# Mutating a minibinder against a 4-fold beta flower domain-containing protein

The target was a 4-fold beta flower domain-containing protein from the Bacteroidota/Chlorobiota group, or possibly one domain of it.

Target sequence: MSRYEIRGQELYDQHRRKIATTRGQAIYDSENQRVAFIRGDDLFDTEERRMATLRGSDIYDAESIKVGSLSDVQDAIKGAAVGVMDVALWYCFVR

Starting binder: MSEEERERLRKFRLAMTDAWFAEKRKLLRAEAEAGGPSKELKQQFRQAVRRARRRLRRKYLDQ

Computed backbone of the complex, before any changes:
Amino acid sequence: MSRYEIRGQELYDQHRRKIATTRGQAIYDSENQRVAFIRGDDLFDTEERRMATLRGSDIYDAESIKVGSLSDVQDAIKGAAVGVMDVALWYCFVR
Amino acid sequence: MSEEERERLRKFRLAMTDAWFAEKRKLLRAEAEAGGPSKELKQQFRQAVRRARRRLRRKYLDQ
Repeated sequence: MSRYEIRGQELYDQHRRKIATTRGQAIYDSENQRVAFIRGDDLFDTEERRMATLRGSDIYDAESIKVGSLSDVQDAIKGAAVGVMDVALWYCFVR
Repeated sequence: MSEEERERLRKFRLAMTDAWFAEKRKLLRAEAEAGGPSKELKQQFRQAVRRARRRLRRKYLDQ
């Protein structure tokens, strides 16, 4: 029970509250504010500063420190796949 | 603006974004534990973000 869940383009917490949505490569919070976007294997803030990157199965922050893996993402989020958007939702809202 | 000033601004903006998301994650966890959102928890989030912004401005911009 305590898992987050991705359903389509929406991220839910363990109480089925929608806490984020995605549209294209952009990420929106629960108040529909655009807060981040992906490009390639990278996660950017709204000013195009890189926050994180997915390399293989490993996730690195802007200082190249490993902060997790795809296994961590899939363990935390039901319905997560292995794409950079799944990583981005985990990095921003779950980790 | 000098290159050093641009770099300090870039570091500040990235740190501010990291702090905002860190505080957002804390809010979301607190709301889950409380069984839902509350005005008090949102106000605490806004105050925490303001405190982080003041601290980060001093660290990167006012030095």

All structures and binding changes were predicted by computation, and none was confirmed by measurement.

## Mutant 1: F21→T

What F21→T did, basically, was cut predicted binding sharply. On the binder's first helix, F21 had rested against target V35, M51, C92 and F93, whereas the mutant could not be placed reliably. Small, polar threonine probably could not cover this hydrophobic patch.

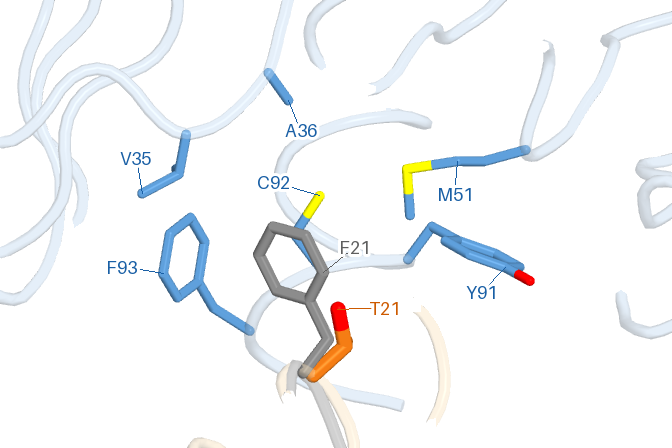
F21→T overlaid on the earlier pose, with the old side chain gray, the new one orange, and target residues including V35, M51, C92 and F93 blue. Throughout, dashed lines are the polar contacts of just the one model drawn; the text counts only contacts that most of the models share.

## Mutant 2: K24→R

Given K24→R, the model expected weaker binding than for the starting design. Lysine, on the first helix, had only grazed target D29 and S30. Arginine formed a salt bridge with the former and a hydrogen bond with the latter, while binder D18 gained a hydrogen bond to target Y91. These added contacts did not explain the decline.

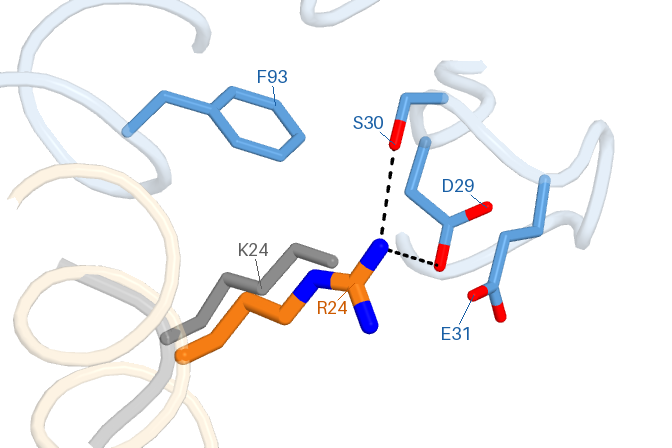
K24→R beside target D29, S30, E31 and F93.

## Mutant 3: R29→E

The predicted effect of R29→E on affinity was strongly detrimental. Late in the first helix, R29 had hydrogen-bonded to the backbone of target V94 and R95. Glutamate cannot donate such bonds, but with no trustworthy structure for the mutant, the cause remained uncertain.

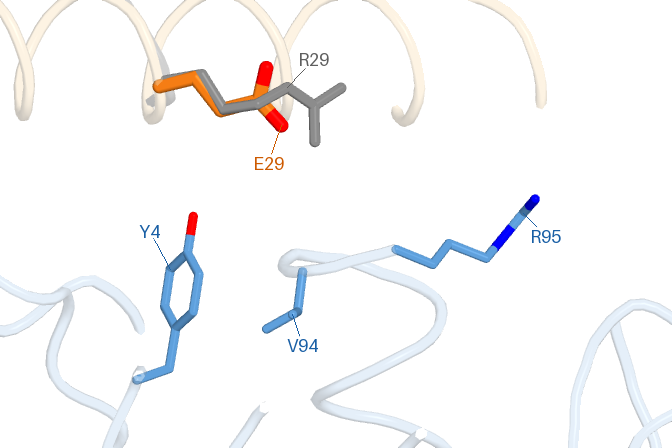
R29→E overlaid on the earlier pose, near target Y4, V94 and R95.

## Mutant 4: L28→F

L28→F basically reduced predicted binding. Like leucine, phenylalanine at this first-helix position touched target I19 and F93 and made a backbone hydrogen bond to target R17. It also reached target S30, but binder R29 lost its bond to target V94. The larger ring may have disturbed the fit nearby.

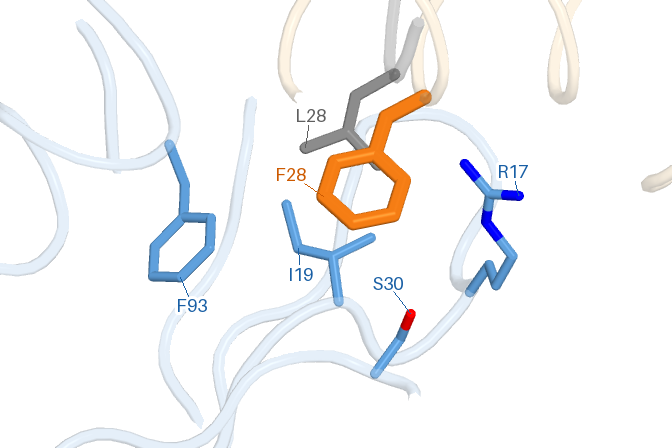
L28→F among target R17, I19, S30 and F93.

## Mutant 5: R25→Y

With R25→Y, the model expected greatly diminished binding. R25, on the first helix, had hydrogen-bonded to the backbone of target Y91, C92 and R95 and lain against target C92, F93 and R95. No convincing complex emerged for the mutant, plausibly because tyrosine could not reproduce arginine's spread of hydrogen-bond donors. The starting design remained the best design so far.

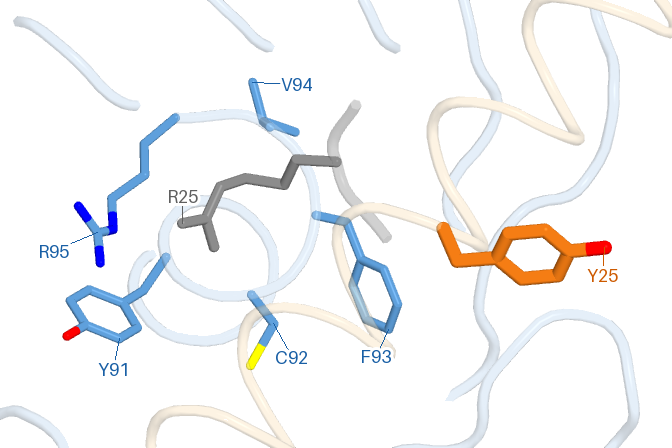
R25→Y overlaid on the earlier pose, beside target Y91 through R95.

## Mutant 6: D18→E

The computed effect of D18→E on affinity was beneficial. Aspartate, midway along the first helix, had scarcely reached target M51 and Y91. Glutamate lay against target Y91, hydrogen-bonded to it and formed a salt bridge with target R95. The reach of its extra methylene apparently outweighed the loss of the bonds from binder L28 and E31 to target R17. The mutation was carried forward.

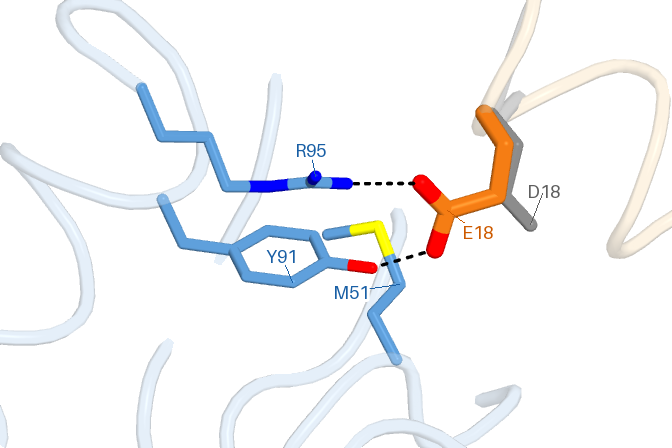
D18→E with target M51, Y91 and R95.

## Mutant 7: F21→M

What F21→M did was drop predicted binding far below that of the best design so far. Methionine retained contact with target M51 and C92 but lost target V35. Together with the threonine mutant, this suggested that the patch needed a broad ring as well as hydrophobicity.

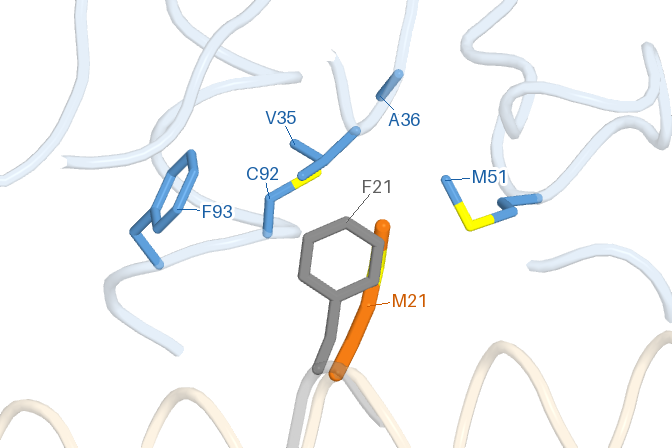
F21→M facing target V35, M51, C92 and F93.

## Mutant 8: R13→K

Given R13→K, the model expected improved binding. Arginine, on the first helix, had leaned against target R49. Lysine kept that contact despite their shared positive charge and added a salt bridge to target E47, while binder E31 regained its bridge to target R17. These charge pairs may have supplied the gain, and K13 was kept alongside E18.

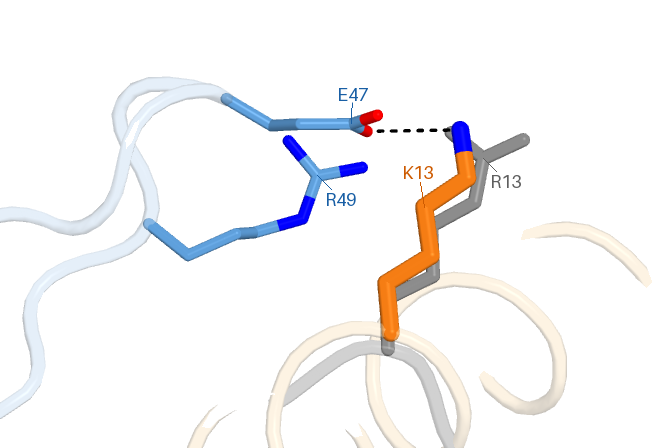
R13→K near target E47 and R49.

## Mutant 9: T17→S

The effect of T17→S on modelled affinity was favorable. Threonine, also on the first helix, had hydrogen-bonded to target D45 and touched target M51. Serine preserved the bond but left M51, which binder E18 now contacted. Removing the methyl group perhaps let that neighbor settle closer. The best design so far now carried K13, S17 and E18.

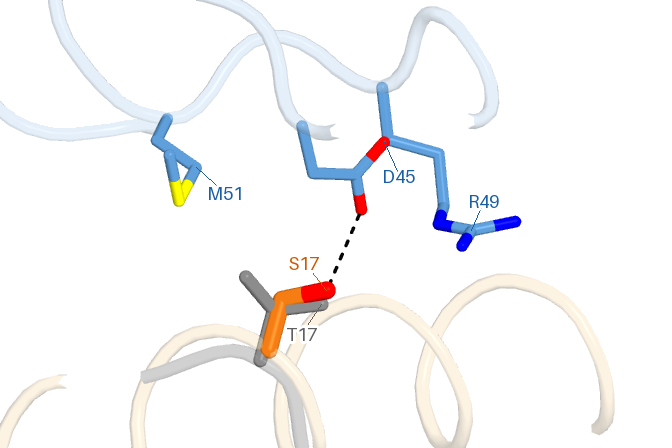
T17→S beside target D45, R49 and M51.

## Mutant 10: E18→V

In essence, E18→V lowered predicted binding. Valine merely brushed target M51 and Y91, giving up the hydrogen bond to Y91 and the salt bridge to target R95. Binder R10, F21 and R25 also lost interactions. A short, nonpolar side chain seemed unable to replace glutamate's reach and charge.

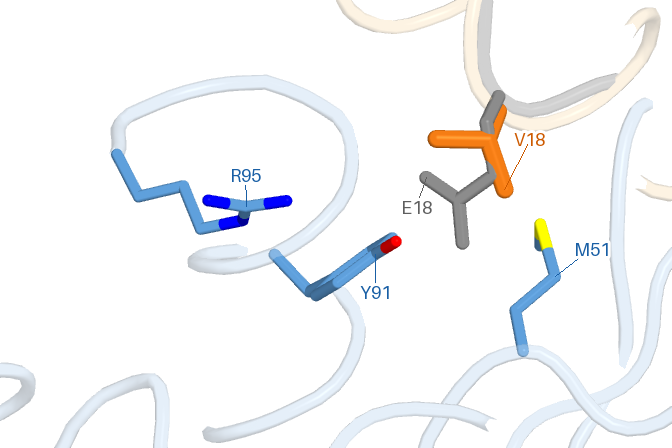
E18→V with target M51, Y91 and R95.

## Mutant 11: E18→W

For E18→W, the model expected much weaker binding. Tryptophan lay against target M51, A62 and E63, abandoning target Y91 and R95, and binder R10, L14 and F21 lost contacts too. Its bulk probably unsettled the helix without replacing glutamate's polar bonds.

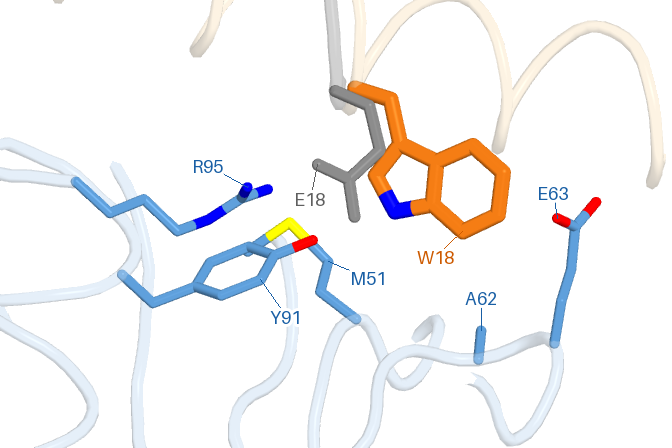
E18→W among target M51, A62, E63, Y91 and R95.

## Mutant 12: R29→I

The predicted effect of R29→I on affinity was severely detrimental. Isoleucine's side chain could not make arginine's hydrogen bonds to the backbone of target V94 and R95. The mutant had no dependable placement, however, so whether that loss was responsible stayed unclear.

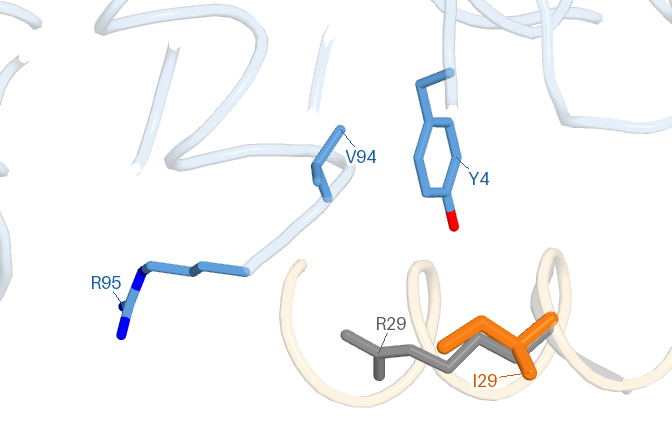
R29→I overlaid on the earlier pose, near target Y4, V94 and R95.

## Mutant 13: R29→D

What R29→D did, basically, was leave predicted binding about as it was. Aspartate exchanged the bonds to target V94 and R95 for a salt bridge with target R3, and binder R10 lost touch with target R49. The bridge may have compensated, although the contacts did not explain why glutamate had fared so differently. The binder kept R29.

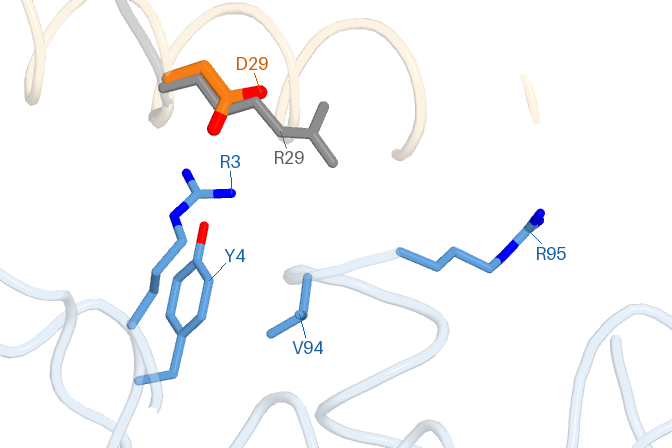
R29→D with target R3, Y4, V94 and R95.

## Mutant 14: A32→V

Given A32→V, the model expected diminished binding. Near the end of the first helix, alanine had made a backbone hydrogen bond to target H15. Valine instead pressed against target D13, Q14 and H15, and binder R10 left target R49. A branched, nonpolar group may have suited this polar loop poorly.

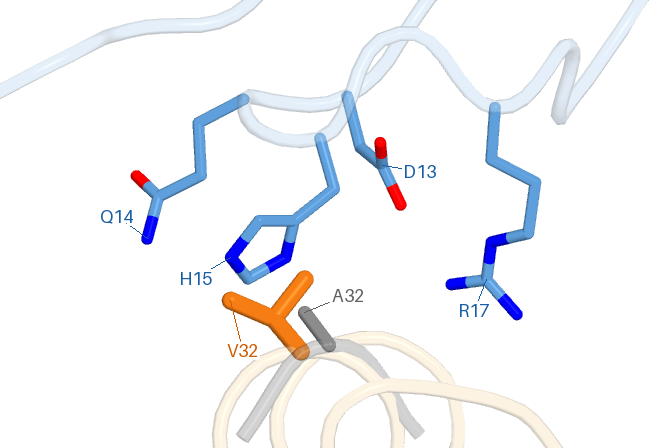
A32→V beside target D13, Q14, H15 and R17.

## Mutant 15: A32→E

Essentially no effect on affinity was expected from A32→E. Glutamate also lost the bond to target H15, but gained a hydrogen bond to target Q14 and a salt bridge to target R3. These possibly balanced both that loss and repulsion from nearby target D13. The mutation was not carried forward.

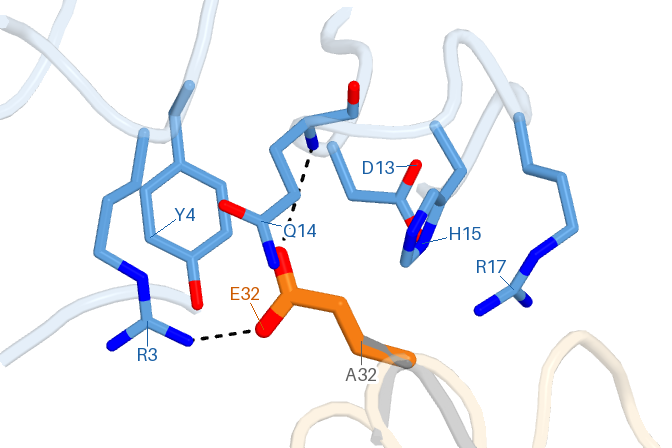
A32→E near target R3, D13, Q14 and H15.

## Mutant 16: R25→E

Put simply, R25→E greatly reduced predicted binding. Arginine had lain along the target's Y91 to R95 stretch, bonding to its backbone, while the mutant's position was left unresolved. As with tyrosine, missing donors were a likely cause, and a carboxylate would be a poor partner for backbone carbonyls.

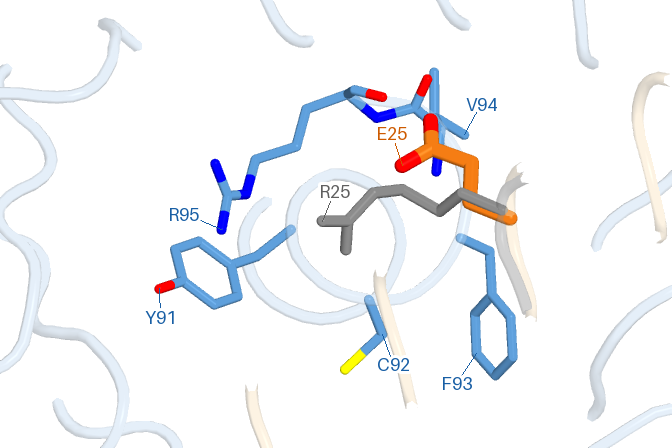
R25→E overlaid on the earlier pose, beside target Y91 through R95.

## Mutant 17: K42→R

With K42→R, the model expected roughly unaltered binding. On the second helix, K42 had formed a salt bridge with target E31 at the start, but only skimmed it in the best design so far. Arginine did the same, so there was probably little to gain or lose, and lysine stayed.

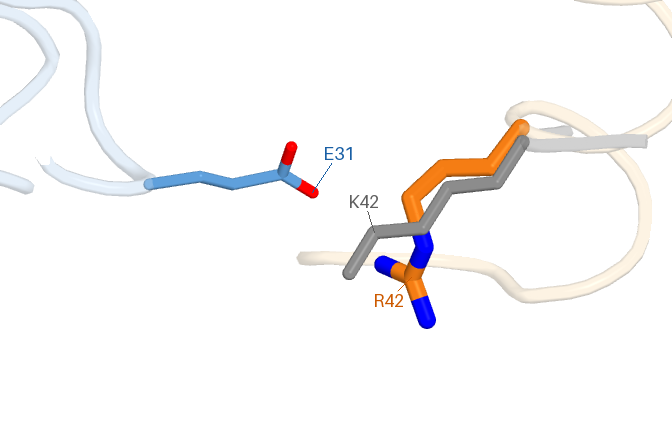
K42→R opposite target E31.

## The final design

The best design overall combined R13→K, T17→S and D18→E. It was predicted to bind far better than the start, with a confidently modelled interface.

Final binder: MSEEERERLRKFKLAMSEAWFAEKRKLLRAEAEAGGPSKELKQQFRQAVRRARRRLRRKYLDQ

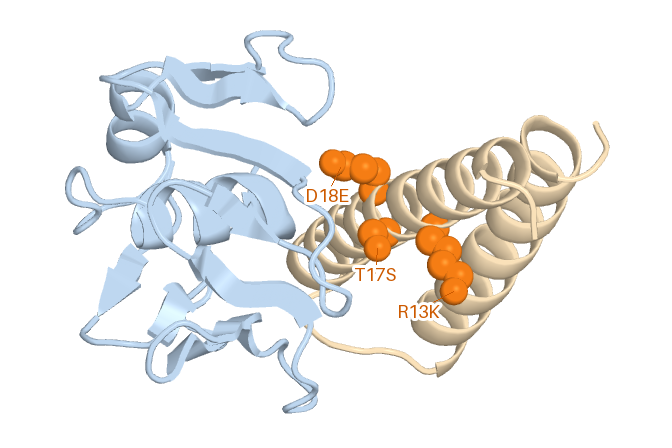
The final complex, with the target pale blue, the binder pale orange and the side chains that differ from the start as orange spheres.

## What this target wanted from a binder

The predictions favored an interface carried by the binder's first helix. At its center were an aromatic F21, covering target V35, M51, C92 and F93, and R25, donating hydrogen bonds to the backbone of target Y91, C92 and R95. Every replacement tried at either position was predicted to be very costly.

Around this center, the predictions preferred a long, acidic binder E18 reaching target Y91 and R95, a small hydroxyl-bearing S17 bonded to target D45, and a moderately sized hydrophobic L28 against target I19 and F93. Binder K13 was favored beside target R49, although its bridge to target E47 was absent from the final structure. Binder R29 and A32 bonded to the target's V94 and R95 backbone and to its H15, respectively, but aspartate at 29 and glutamate at 32 were tolerated, each pairing with target R3.

The predictions argued against nonpolar replacements at binder position 18, arginine at 24, phenylalanine at 28, glutamate or isoleucine at 29, and valine at 32. Several of these touched more of the target than the residue they replaced, so extra contact alone was a poor guide to predicted affinity.